# Designing a minibinder against pseudouridine synthase

The target is pseudouridine synthase from Kiritimatiella glycovorans.

Target sequence: MIAGGRIQVNGETVCEQGIKVDPVQDDIRMDGRVVRRESKVVYILNKPPGVMCTNDDPQSRPLYRDLFPADAGRLFPVGRLDCMSEGLLLVTNDGDLAHRLMHPRYGFHKTYLARTPDRVTAEQMKRMEQGVEEGGERLRALRVRRERGAGPGTRLRIVLGEGRNRHIRRMFKALGLRIDRLKRVKLGPLVLGGLPQGSWRELRPQELRQLQVSSHQRDA

Starting binder: MRARRRAKRLAKRLRRFQRRRFSNPGLLRILDSQLDRLEAGTFRPDNPNYDPNTRWLYDEFAEAEGLR

Structure prediction before any mutation:
């Protein structure tokens, strides 16, 4: 480097050795061309079932990052979905942002679509909203409504204010209900929409701003 | 043997289905790898110990074909 060209960091030529740079935040160039620049980005992913929300799986199961190009750099998931759960997962190359968005003070409401082969009674739906006991915890949904759909069984739209480990699956277990599919379709102000399964896109600037502002808002 | 031939035919149909249904290259690679296990005799769609990734692909295929 020193012998072959001039490096620019944030528009300034670097003449000192030992300068610390951040490839995500700093604009690093050699002779005016970008060298190791990683723009901060947040993605929304429609996670398919069978894909892990981790960067390190001892069982070598498929990872969420396998759905991104190899040149996407280091990625961090924002929160988690169970392996067999699907839908809206945020992914970012900004580790600090990932940490901030996972902080409990943000309190994002989460909306899921759950499918069960069983019939679900109005009483069971009311118990989900009132709270059910499972594993020494009281598990509660803020709202449970039937969702339209063809075919046998029941589809429920479920809003959570808190996300306990395997929250909806444990609620269903406590009520003797099976679960075929569980898909997160909303996270705070963000809506999954028509994004195809296994596909991802960048958040729009407005979406990112809304996400960072709405830490205490109810967005179900 | 009959079971092996049925598994190969199923894998071929699932590969065609996934290419029609999904566009993400990483997902297609994941699913292709699991369909290779079907052809090698480790893919058993009716077995409860079945690999979850290949089970959900079969479920998607069966639903689209009106088999469920």
């Amino acid at each position: 480097m020193i012998a072959g060209g001039r490096i620019q960091v944030n528009g300034e030529t670097v003449c000192e050795q030992g300068i610390k740079v951040d490839p995500v935040q700093d604009d690093i160039r050699m002779d005016g061309r970008v060298v190791r620049r990683e723009s901060k980005v947040v993605y929304i992913l429609n996670k398919p079932p069978g894909v892990m929300c981790t960067n390190d799986d001892p069982q070598s199961r498929p990872l969420y990052r396998d759905l991104f190009p190899a040149d996407a750099g280091r990625l961090f998931p924002v929160g988690r979905l169970d392996c067999m759960s699907e839908g809206l997962l945020l992914v970012t190359n900004d580790g600090d942002l990932a940490h901030r968005l996972m902080h409990p003070r943000y309190g994002f409401h989460k909306t899921y679509l759950a499918r069960t082969p069983d019939r679900v009674t109005a009483e069971q739906m009311k118990r989900m909203e009132q709270g059910v006991e499972e594993g020494g915890e009281r598990l509660r949904a803020l709202r449970v409504r039937r969702e339209r759909g063809a075919g046998p069984g029941t589809r429920l739209r479920i809003v959570l204010g808190e996300g306990r480990n395997r929250h909806i699956r444990r609620m269903f277990k406590a009520l003797g209900l099976r679960i075929d599919r569980l898909k997160r379709v909303k996270l705070g102000p963000l809506v999954l929409g028509g994004l195809p399964q296994g596909s991802w896109r960048e958040l729009r600037p407005q979406e990112l701003r809304q996400l960072q502002v709405s830490s205490h808002q109810r967005d179900a | 043997m009959r079971a092996r031939r049925r598994a190969k035919r199923l894998a071929k149909r699932l590969r065609r289905f996934q290419r029609r249904r999904f566009s993400n290259p990483g997902l297609l690679r994941i699913l292709d790898s699991q369909l290779d296990r079907l052809e090698a005799g480790t893919f058993r769609p009716d077995n409860p110990n079945y690999d979850p990734n290949t089970r959900w692909l079969y479920d998607e295929f069966a639903e689209a074909e009106g088999l469920r």

All structures here, and all verdicts on whether binding improves, worsens or holds, are computed rather than measured.

## 1. Asn24Ser

Q: What does Asn24Ser do in a binder loop?

A: The mutant scores above the starting design and becomes the current lead. Asparagine hydrogen-bonds to the backbone of target Leu67 and Gly198; serine keeps only the Gly198 contacts. Binder Leu27 shifts from target Leu67 to Gly198, while binder Arg29 and Ile30 gain contacts with target Asp66. The smaller side chain may let helix 2 settle more favorably.

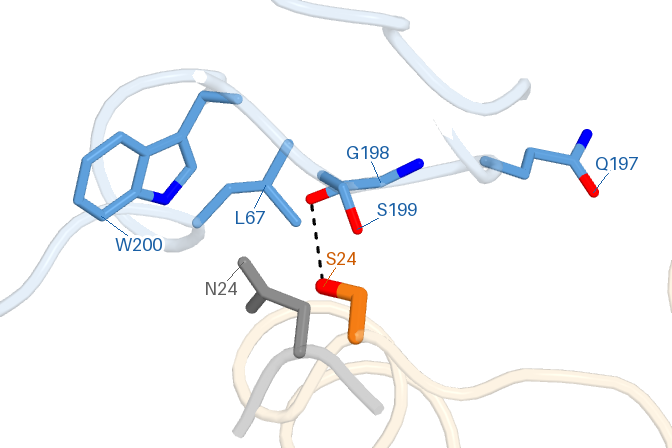
Asn24Ser (old side chain gray, new orange) with target residues in blue, including Leu67 and Gly198. Throughout, dashed lines are the polar contacts of just the one model drawn; a bond that most other predictions lack is treated as absent in the text.

## 2. Arg21Glu, Glu60Phe, Glu63Asp

Q: How does Arg21Glu in helix 1 fare with Glu60Phe and Glu63Asp in helix 3?

A: The combination ranks far worse than the current lead, with no reliable pose. Replacing Arg21 removes a like charge near target Arg181, but Phe60 cannot keep Glu60's salt bridge to that arginine, and the shorter Asp63 may miss target Arg115. The separate effects are unresolved here.

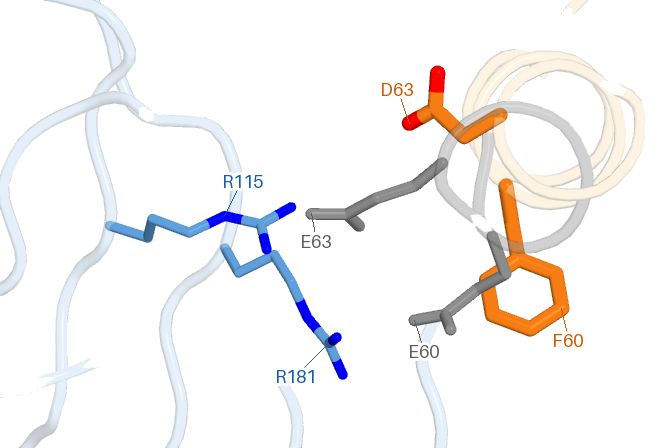
Glu60Phe and Glu63Asp overlaid on the earlier pose, with target Arg115 and Arg181.

## 3. Gln34Glu

Q: What happens when Gln34Glu adds a negative charge to helix 2?

A: The predicted effect is strongly negative, and the binder's placement becomes uncertain. Gln34 only grazes target Pro62, so its contacts do not explain a loss this large.

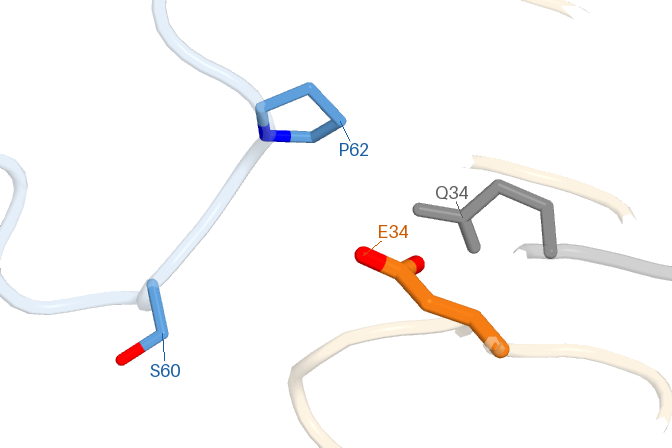
Gln34Glu with target Ser60 and Pro62.

## 4. Phe22Met

Q: How does the loop respond to Phe22Met?

A: This mutant scores far below the current lead and has no dependable pose. Phe22 makes only slight contact with target Gln197. Its rigid ring might support the loop in a way flexible methionine cannot, but the contacts leave this open.

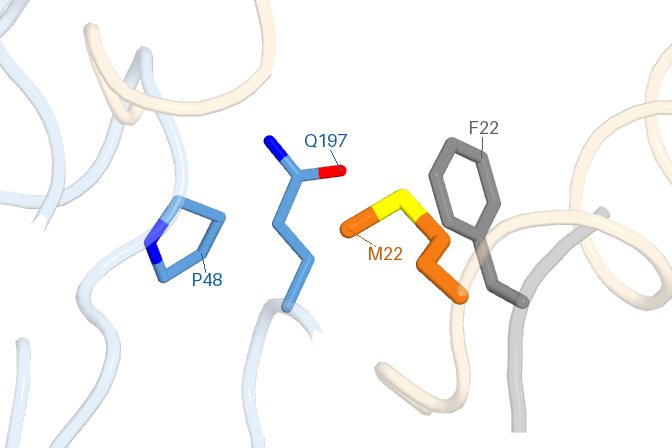
Phe22Met overlaid on the earlier pose, with target Pro48 and Gln197.

## 5. Asn53Val

Q: What comes of making a helix 3 position nonpolar with Asn53Val?

A: It outperforms the current lead in silico and is carried forward. Valine still rests against target Gly50 but gives up asparagine's hydrogen bond to that backbone. Binder Trp56 also loses a hydrogen bond to target Pro49 and contact with Met84. A nonpolar side chain may suit this proline-rich patch well enough to outweigh those losses.

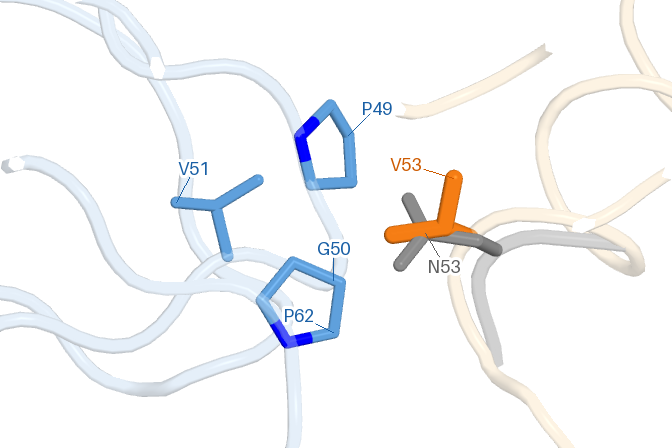
Asn53Val with target Pro49, Gly50, Val51 and Pro62.

## 6. Ser23Thr

Q: What does the loop mutation Ser23Thr change?

A: The ranking is essentially unchanged, so the current lead stays. Both residues merely brush target Pro196, and threonine's extra methyl group finds no new partner.

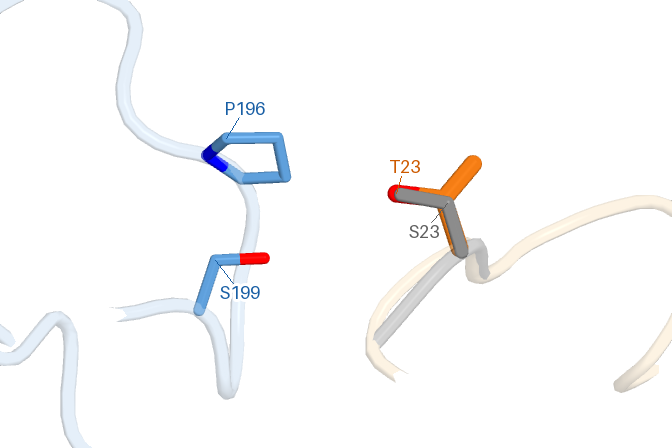
Ser23Thr with target Pro196 and Ser199.

## 7. Ser33Arg, Gln34Glu, Tyr58Ile

Q: How do Ser33Arg and Gln34Glu in helix 2 combine with Tyr58Ile in helix 3?

A: Together they rank far worse, leaving the pose unresolved. Neither Ser33 nor Tyr58 touches the target consistently, and Gln34 only skims target Pro62. Gln34Glu was very damaging alone and could account for the drop.

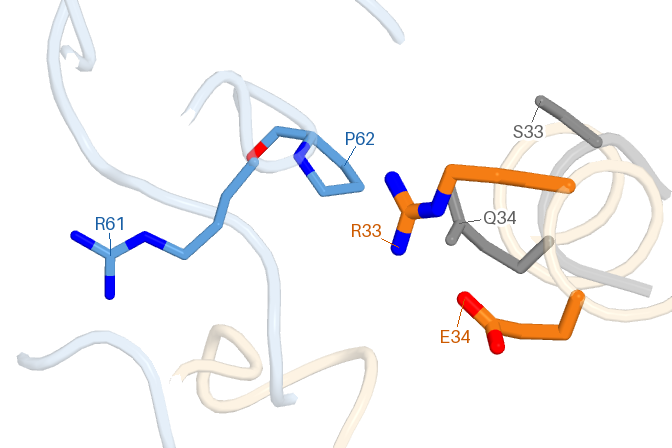
Ser33Arg and Gln34Glu overlaid on the earlier pose, with target Arg61 and Pro62.

## 8. Leu27Met, Pro52Asp, Glu63Gln

Q: What follows from Leu27Met in helix 2 plus Pro52Asp and Glu63Gln in helix 3?

A: The mutant underperforms in silico by a wide margin. Met27 keeps target Pro48 and Gly198 but loses Gln197, and Asp52 trades target Gly50 and Cys83 for Met84. Neutral Gln63 forfeits the salt bridge to target Arg115, while binder Trp56 leaves target Pro48. Any of these could contribute.

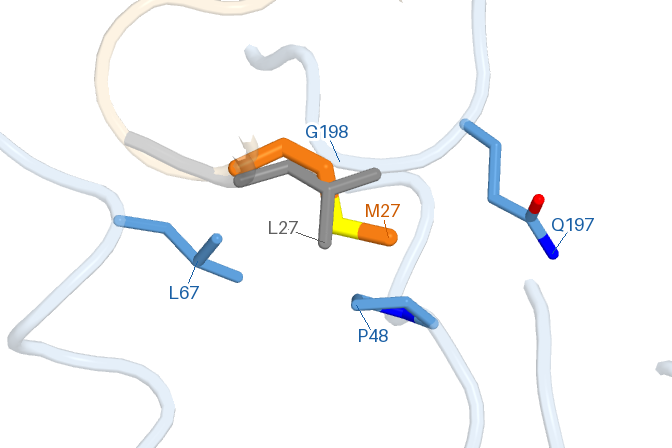
Leu27Met with target Pro48, Leu67, Gln197 and Gly198.

## 9. Leu27Arg

Q: What is the effect of Leu27Arg in helix 2?

A: It scores far below the current lead, and no convincing complex emerges. Leucine nestles against target Pro48, Gln197 and Gly198. None offers a negative charge, so a long, positive side chain is probably costly to bury there.

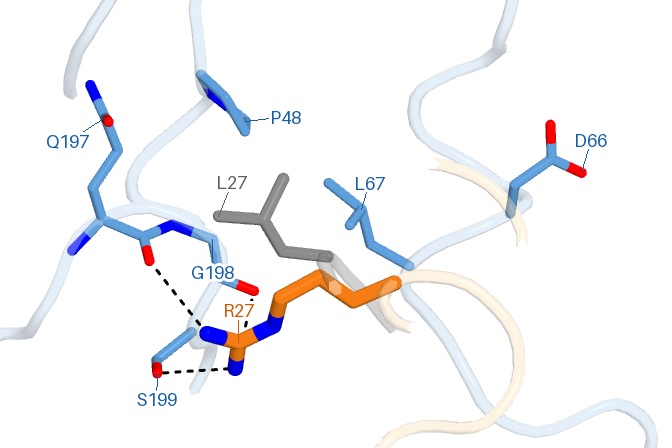
Leu27Arg with target Pro48, Asp66, Gln197 and Gly198.

## 10. Leu27Phe, Arg29Ile, Pro52Asp

Q: Where do Leu27Phe and Arg29Ile in helix 2, with Pro52Asp in helix 3, leave the design?

A: It ranks far worse and cannot be placed reliably. Phenylalanine may crowd leucine's site, and isoleucine lacks the side-chain donors to replace Arg29's hydrogen bond to the backbone of target Asp66. Asp52 puts a charge where proline meets target Gly50 and Cys83. No single cause is isolated.

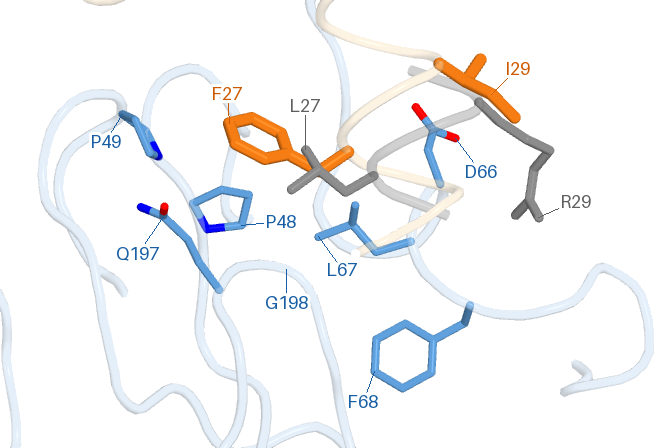
Leu27Phe and Arg29Ile with target Pro48, Asp66, Phe68 and Gly198.

## 11. Arg21Thr, Ser24Asp, Glu63Arg

Q: What about Arg21Thr in helix 1, Ser24Asp in the loop and Glu63Arg in helix 3?

A: The predicted effect is sharply negative, with no trustworthy pose. Three polar links are at risk: Arg21 to target Gln197, Ser24 to the backbone of target Gly198, and Glu63 to target Arg115. The last may turn from attraction into repulsion, though its share of the loss is unknown.

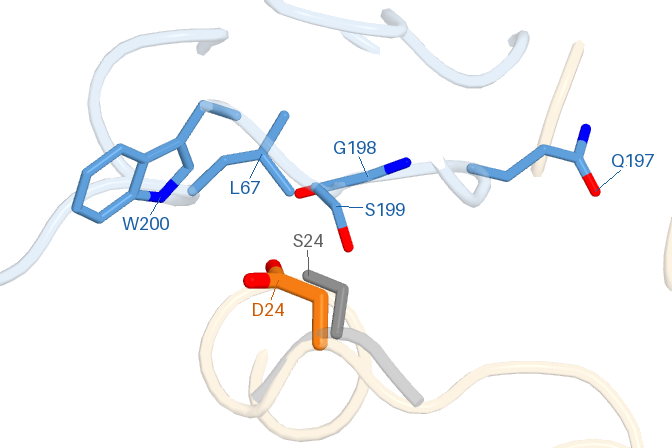
Ser24Asp overlaid on the earlier pose, with target Leu67, Gln197 and Gly198.

## 12. Trp56Ile

Q: How does helix 3 take Trp56Ile?

A: The mutant falls far below the current lead. Tryptophan spans target Pro48, Pro49 and Gln197, whereas isoleucine touches Pro49 and Met84. Binder Glu63 also loses its salt bridge to target Arg115, suggesting that the broad ring helps position the whole helix.

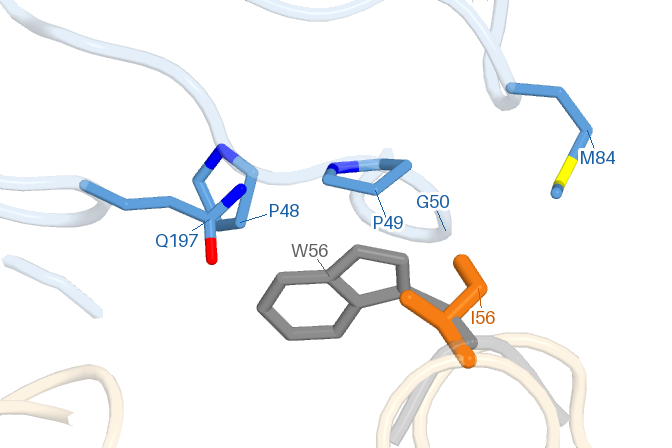
Trp56Ile with target Pro48, Pro49, Met84 and Gln197.

## 13. Phe22His, Gln34Arg, Pro52Val

Q: What results from Phe22His in the loop, Gln34Arg in helix 2 and Pro52Val in helix 3?

A: The trio ranks worse than the current lead. His22, like phenylalanine, hardly reaches target Gln197. Arg34 hydrogen-bonds to the backbone of target Ser60 and lies against Pro62. However, Val52 swaps target Gly50 and Cys83 for Met84, and binder Trp56 loses target Pro48. Mutant 8 shows similar shifts, hinting that Pro52 helps seat helix 3.

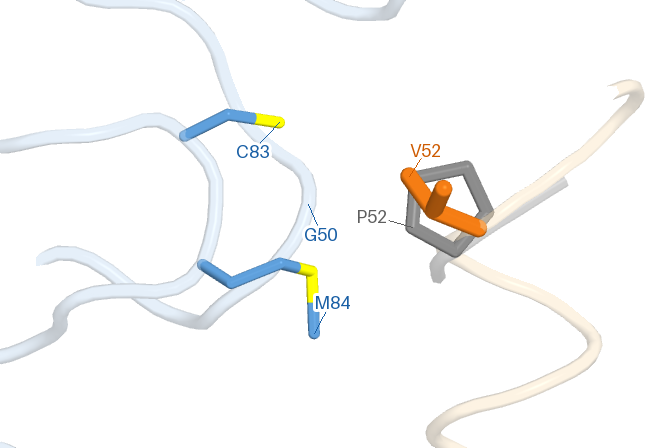
Pro52Val with target Gly50, Cys83 and Met84.

## 14. Arg21Glu

Q: What does Arg21Glu in helix 1 do by itself?

A: It underperforms heavily in silico and yields no clear binding mode. Arg21 hydrogen-bonds to target Gln197 in the current lead; losing that bond or reversing the charge may be responsible. This mutation could also be enough to explain mutant 2.

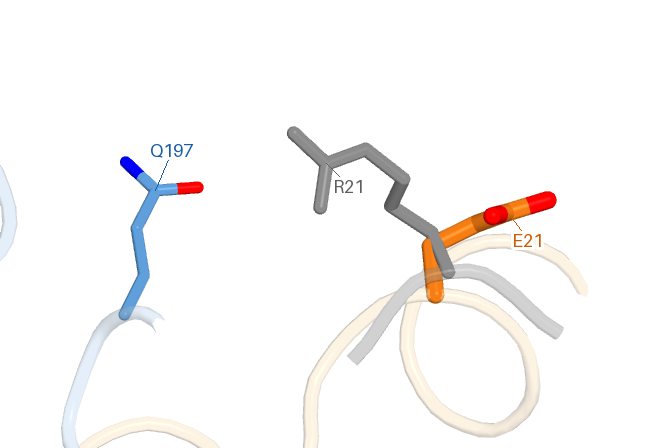
Arg21Glu overlaid on the earlier pose, with target Gln197.

## 15. Gln18Ala, Ser23Thr, Ser33Arg

Q: How do Gln18Ala in helix 1, Ser23Thr in the loop and Ser33Arg in helix 2 fare?

A: The mutant scores above the current lead, and all three mutations are kept. Where serine had no stable partner, Arg33 forms a salt bridge with target Asp66, and binder Gln34 now presses against target Pro62. Position 18 still has no lasting contact, and Thr23, neutral alone, only grazes target Pro196. The salt bridge is a plausible cause, but Ser33Arg is never tested alone.

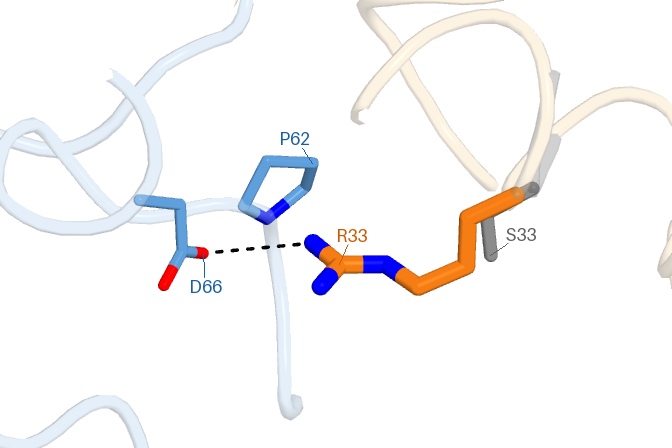
Ser33Arg with target Pro62 and Asp66.

## What this target wants from a binder

Mutant 15 is the best design overall. It carries Gln18Ala, Ser23Thr, Asn24Ser, Ser33Arg and Asn53Val, ranks far better than the start and has a confidently predicted interface.

Final binder: MRARRRAKRLAKRLRRFARRRFTSPGLLRILDRQLDRLEAGTFRPDNPNYDPVTRWLYDEFAEAEGLR

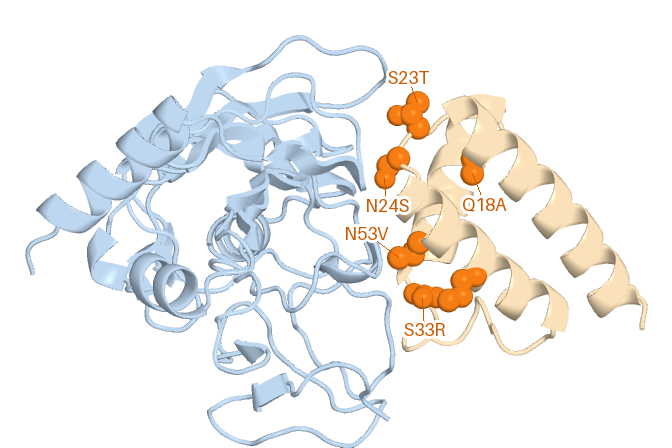
The final complex, with the target pale blue, the binder pale orange and side chains that differ from the start as orange spheres.

The predictions favor a nonpolar center fitted to the target's proline-rich loops: binder Leu27 on target Pro48, the broad ring of Trp56 on target Pro49 and Gln197, and compact Pro52 and Val53 on target Gly50. Binder Ile30, never varied, covers target Pro62, Asp66 and Leu67.

Around this center, they favor a small serine at binder position 24, bonded to the backbone of target Gly198, and Arg29, bonded to the backbone of target Asp66 and Phe68. Complementary charges pair binder Arg33 with target Asp66 and binder Glu63 with target Arg115. The evidence for positions 29, 33, 52 and 63 comes only from combined mutations.

In the binder, the predictions argue against glutamate at 21 or 34, arginine at 27, isoleucine at 56 and methionine at 22. Positions 22 and 34 show that even a residue with little target contact can matter greatly to predicted binding.